# An antibody Fv against the cold shock-like protein CspA

Our target is the cold shock-like protein CspA: METGIVKWFNDAKGFGFIMPENGGKDLFAHFSEIVGDGHKALIENQRVSYVTAQGAKGPHATQIRAM

And here is the antibody Fv we start from: VH: EVKLVESGGDLVKPGGSLKLSCAASGFTFSNADMSWVRQTPDKRLEWVATIKGSDGSTYYPDSVKGRFTISRDNAKNTLYLQIDSLKSEDTAIYFCARLELEEAEWYWGQGTSVTVSS VL: DIVMTQSPATLSVTPGDRVSLSCRASQTVKEQLHWYQQKSHESPRLLIKFANELASGIPSRFSGSGSGSDFTLSINSVEPEDVGVYYCQNQSGNTYTFGGGTKLEIK

The site spans the target's strands, with F15, F17, F28 and H30, and a short helix holding F31, S32 and E33. Loops supply D11, A12 and K13 on one side and A56 and K57 on another.

Every structure and effect you will see is a model's prediction, and none has been tested experimentally. I number each chain sequentially and mark antibody residues VH or VL; the others are the target's. Each round edits the current lead, the best design so far, and is compared with it.

## CDR-H3 and the VL loops

We begin with VH E100W and VL Q91L. Binding is predicted to be diminished by the pair. In the starting design, VH E100 rests against A56 and VL Q91 hydrogen-bonds to S32. Both become hydrophobic, and the model can no longer place the antibody reliably, so we have no new contacts to read. We keep the starting design.

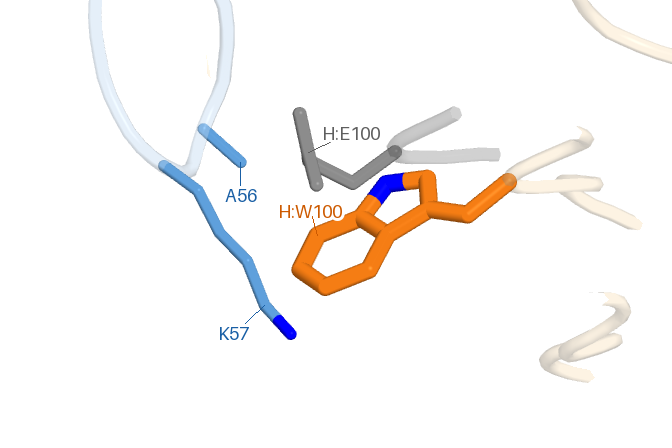
VH E100W near target A56 and K57, with the old side chain gray, the new one orange and target residues blue. Dashes in these pictures mark polar contacts in a single prediction; the description keeps to bonds found in a majority of the models.

Engineered into the current lead, VH A104Q and VL E31L tighten predicted binding. VH A104 has no steady contact, and the glutamine only grazes H30. VL L31 gives up the glutamate's salt bridge to K13, but keeps the backbone hydrogen bond with A12 and still lies against A12 and K13.

Leucine may suit the methyl group of A12 and the hydrocarbon stem of K13, though we cannot separate the two edits. Elsewhere, VH S54 leaves Q63, VH E100 leaves A56, and VL F50 loses its backbone hydrogen bond to K13, so the contacts alone hardly explain the gain. Both edits go forward into the current lead.

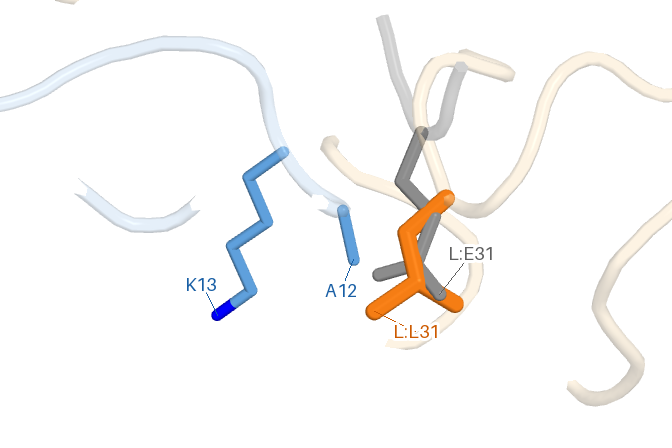
VL E31L beside target A12 and K13.

With VH N31Y and VH W106M installed, we expect an inferior binder. VH N31 just brushes Q54, and the tyrosine brushes both A53 and Q54. Neither tryptophan nor methionine at VH 106 steadily touches the target. Perhaps the tryptophan supports the shape of CDR-H3, but that is an inference. We drop both edits.

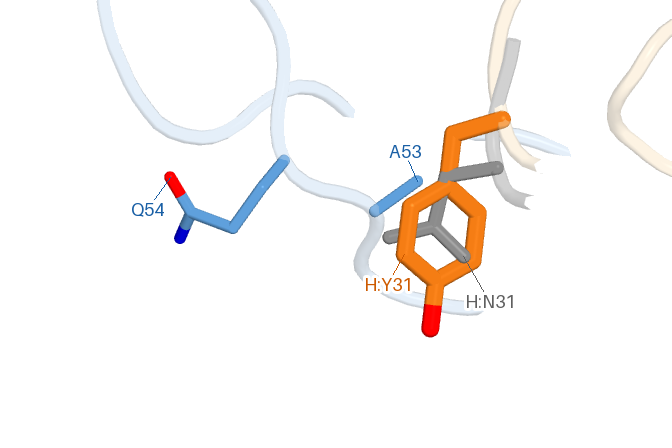
VH N31Y beside target A53 and Q54.

Next come VL K30A and VL Q91W. Predicted binding is sharply diminished. The alanine stays against A12 but forfeits the salt bridge to D11. VL Q91, which in the current lead lies against F31, becomes a tryptophan touching H30 as well. VH even gains hydrogen bonds to H30, S32 and E33. So added contacts need not mean a better design; the large ring may be forcing a less favorable fit. The current lead stays.

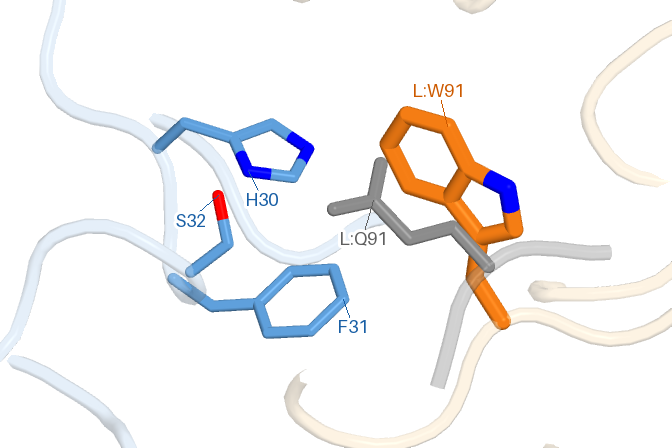
VL Q91W with target H30, F31 and S32.

## Around target E33 and K13

Introduced together, VH D33Y and VL E53Y greatly loosen modelled binding. VH D33 sits near the target's E33, one negative charge beside another, and the tyrosine replaces that with packing and hydrogen bonds to S32 and E33. But look at the cost. VH K52 loses its salt bridge to E33 and ends up near the like-charged K40, while VL Y53 lets go of K13, which the glutamate held by a salt bridge. Those lost charge pairs plausibly outweigh the gains, and we keep neither edit.

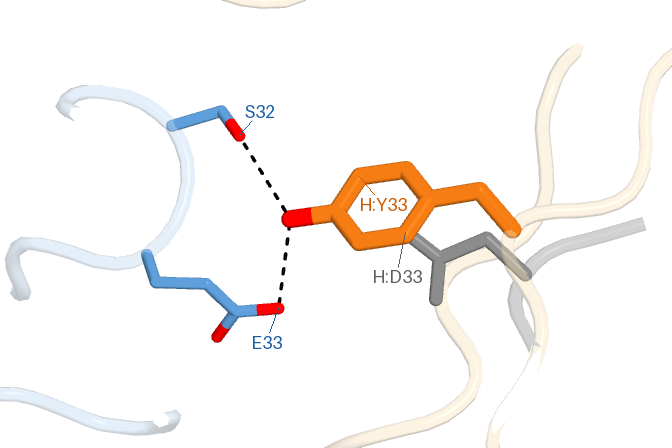
VH D33Y beside target S32 and E33.

With VL L31Y and VL E53D in place, the Fv is predicted to be a far inferior binder. No dependable arrangement of the complex emerges. Tyrosine may be too bulky for the leucine's place against A12 and K13, and aspartate, though still negative, may be too short to reach K13. Either could be responsible, and both are set aside.

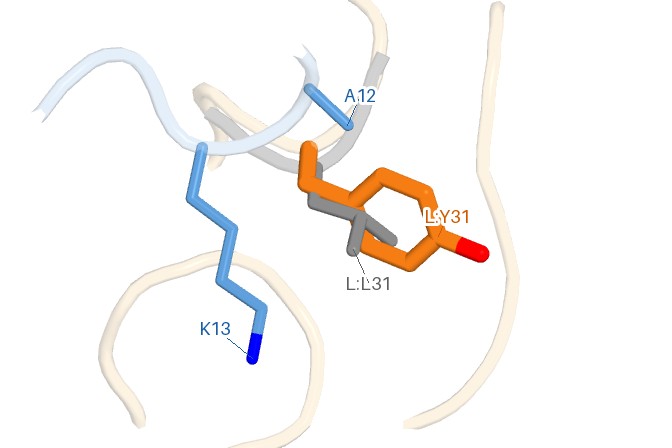
VL L31Y beside target A12 and K13.

Now consider VH S54K with VL L31F. Computed binding falls steeply. In the current lead the small VH S54 sits against T62, and VL L31 against A12 and K13; after the edits, the docking is too uncertain to interpret. Both aromatic replacements at VL 31 thus accompany large losses, which hints at limited room, although neither comes alone. We keep serine and leucine.

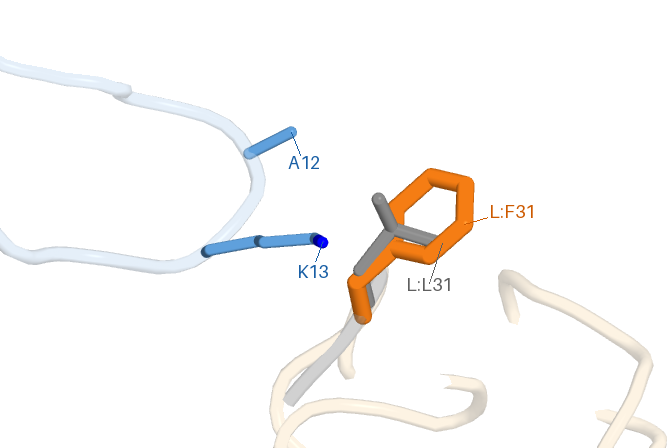
VL L31F beside target A12 and K13.

On its own, VH K52S drastically loosens predicted binding. The lysine forms a salt bridge with E33, whereas serine is short and uncharged, and the model finds no convincing way to seat this variant. Here we can assign the effect to a single position. The lysine probably both anchors E33 and offsets the negative charge of nearby VH D33, so it stays.

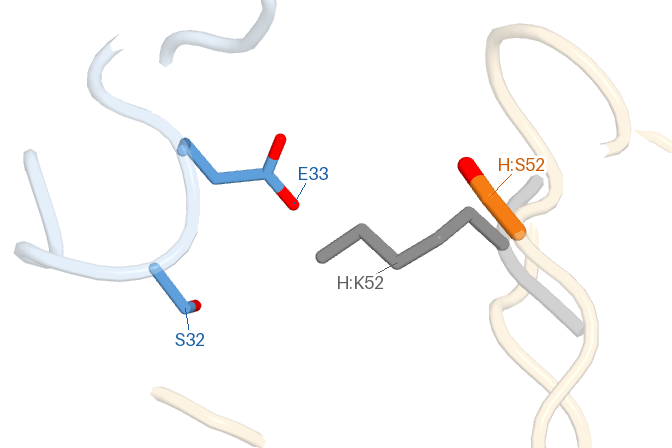
VH K52S near target S32 and E33, with the variant laid onto the earlier design's pose.

## The aromatic patch and its rim

With VH E102P and VL Q91E installed, we expect a much weaker binder. Proline still touches F28, as the glutamate does, and VL E91 still touches F31, so the contacts do not explain the loss. Proline might distort CDR-H3, or a new negative charge might be costly to bury against a phenylalanine. Neither edit is carried forward.

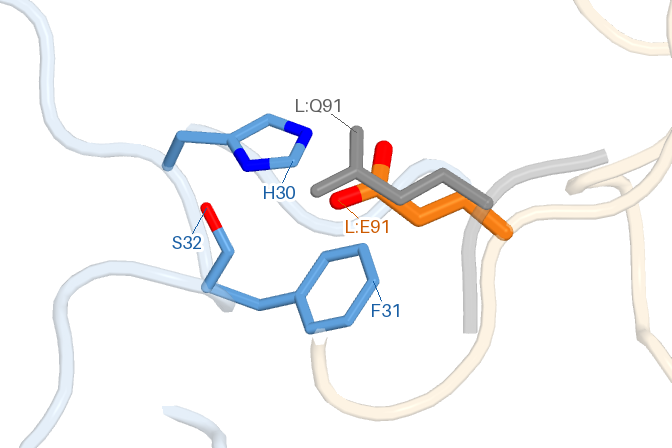
VL Q91E with target H30, F31 and S32.

Here we examine VL K30Y alone. Predicted binding is essentially unaffected. The salt bridge to D11 disappears, while the tyrosine stays against A12 and reaches H39. Apparently this charge pair is replaceable, at least when a ring offers packing in exchange. That shifts some suspicion toward VL Q91W in the earlier round with VL K30A. With nothing gained, we retain the lysine.

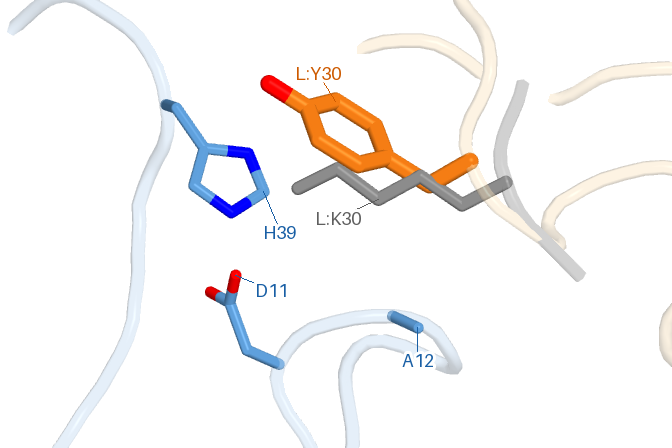
VL K30Y among target D11, A12 and H39.

Added to the current lead, VH N31Y and VL S92N roughly preserve modelled binding. The tyrosine now settles against A53 and Q54, where asparagine only skims Q54. VL 92 makes just a glancing contact with F31 as either serine or asparagine. Since the tyrosine is tolerated here, VH W106M becomes the likelier cause of the earlier decline. The current lead is unchanged.

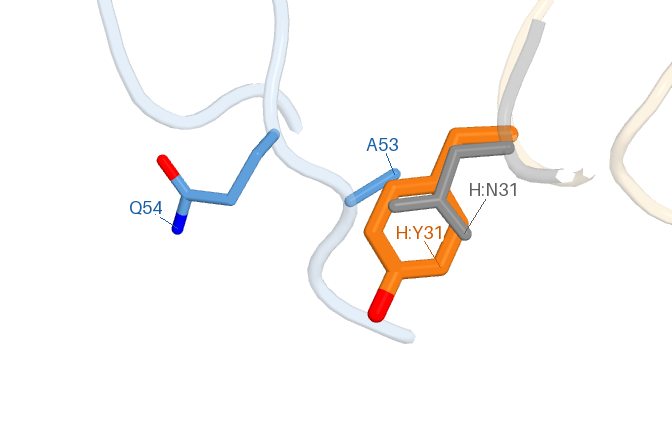
VH N31Y with target A53 and Q54.

With VL Q32I installed, the Fv is predicted to be a superior binder. Both glutamine and isoleucine lie against K13 and F31, so the partners stay the same while the chemistry changes. A branched hydrocarbon probably suits a lysine stem and an aromatic ring better than an amide, which must shed water to sit there. This single edit earns the credit and joins the current lead.

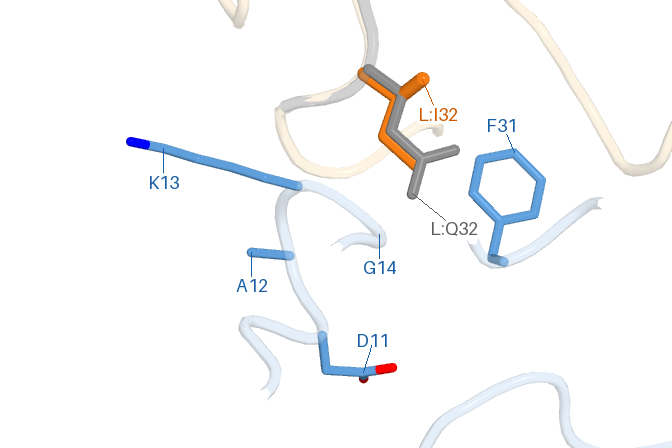
VL Q32I amid target D11, A12, K13, G14 and F31.

We turn to VH N31Y with VL V29I. Expected binding is about the same. In the current lead, VH N31 touches A53 and hydrogen-bonds to the backbone of Q54; tyrosine trades that bond for packing against both residues, perhaps an even exchange. VL V29 has only a faint contact with A12, and isoleucine has no steady one. We adopt neither.

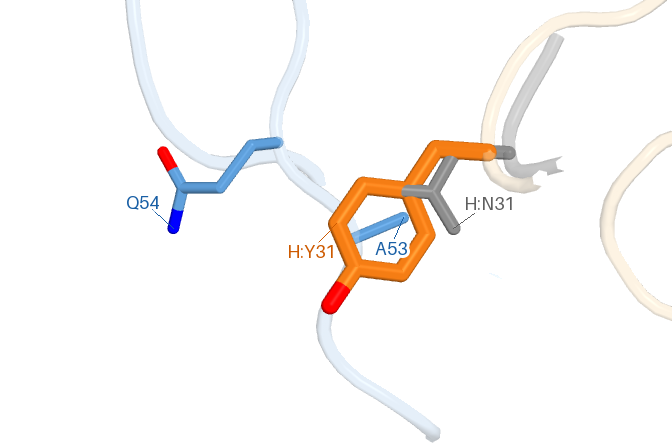
VH N31Y next to target A53 and Q54.

Built into the current lead, VH N31W and VH S54Y severely loosen predicted binding. Large rings replace the asparagine at A53 and Q54 and the serine at T62, and the model cannot settle on a binding mode. Crowding is plausible, particularly as the other enlargement of VH S54, to lysine, also accompanies a large loss. Both edits are discarded.

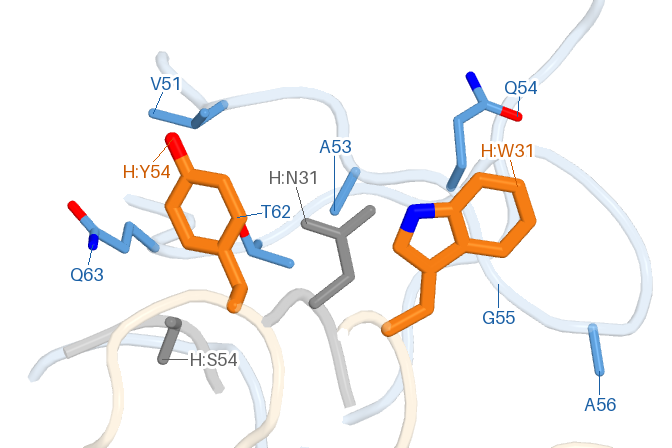
VH S54Y and VH N31W near the target stretch from V51 to A56, with T62 and Q63.

With VL Q91R alone, we expect a far inferior binder. The glutamine rests against F31, but with arginine there is no trustworthy placement. A longer, charged side chain may simply not fit. Leucine, tryptophan and glutamate also appear here in poorer designs, although only arginine is tested by itself. Glutamine stays.

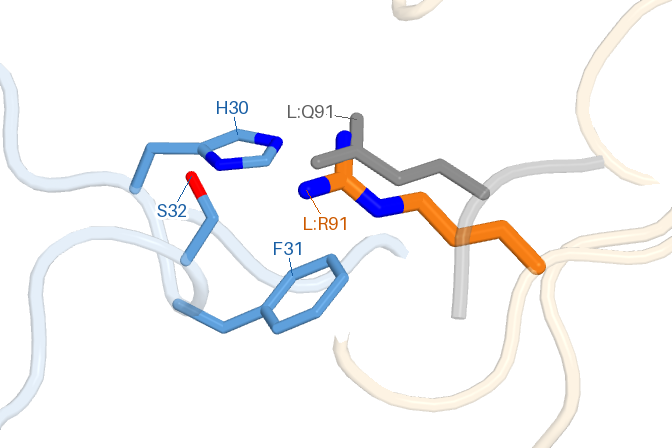
VL Q91R with target H30, F31 and S32.

## The interface as a whole

The best design overall carries VH A104Q, VL E31L and VL Q32I: VH: EVKLVESGGDLVKPGGSLKLSCAASGFTFSNADMSWVRQTPDKRLEWVATIKGSDGSTYYPDSVKGRFTISRDNAKNTLYLQIDSLKSEDTAIYFCARLELEEQEWYWGQGTSVTVSS VL: DIVMTQSPATLSVTPGDRVSLSCRASQTVKLILHWYQQKSHESPRLLIKFANELASGIPSRFSGSGSGSDFTLSINSVEPEDVGVYYCQNQSGNTYTFGGGTKLEIK

It is predicted to bind far better than the starting Fv, with moderate confidence in the modelled interface.

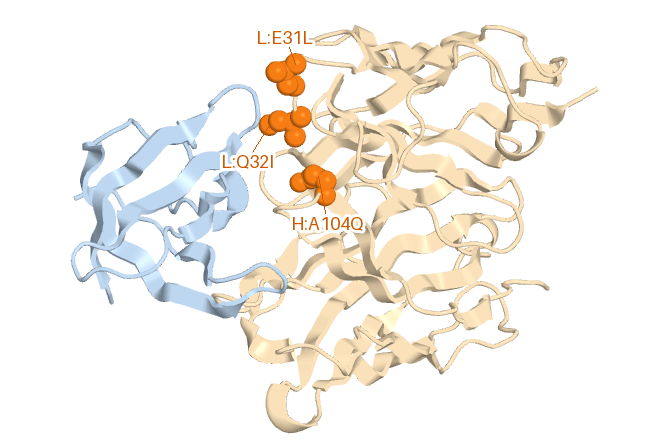
The final complex, with the target pale blue, the antibody pale orange and side chains that differ from the start as orange spheres.

So what does CspA want? The predictions favor aliphatic side chains against A12, K13 and F31: isoleucine at VL 32 and, on less direct evidence, leucine at VL 31. They favor lysine at VH 52 facing E33, and neutral glutamine at VL 91 against F31. The best design also keeps VL E53 paired with K13, VL F50 against K13 and F15, and VH L101 and VH E102 over F28, with the leucine reaching H30.

VL 30 and VH 31 accept tyrosine without a predicted gain. The models argue most clearly against removing the VH 52 lysine or putting arginine at VL 91. More tentatively, since these edits come in pairs, they advise against aromatic rings at VL 31, larger side chains at VH 54, and replacing the glutamate at VL 53.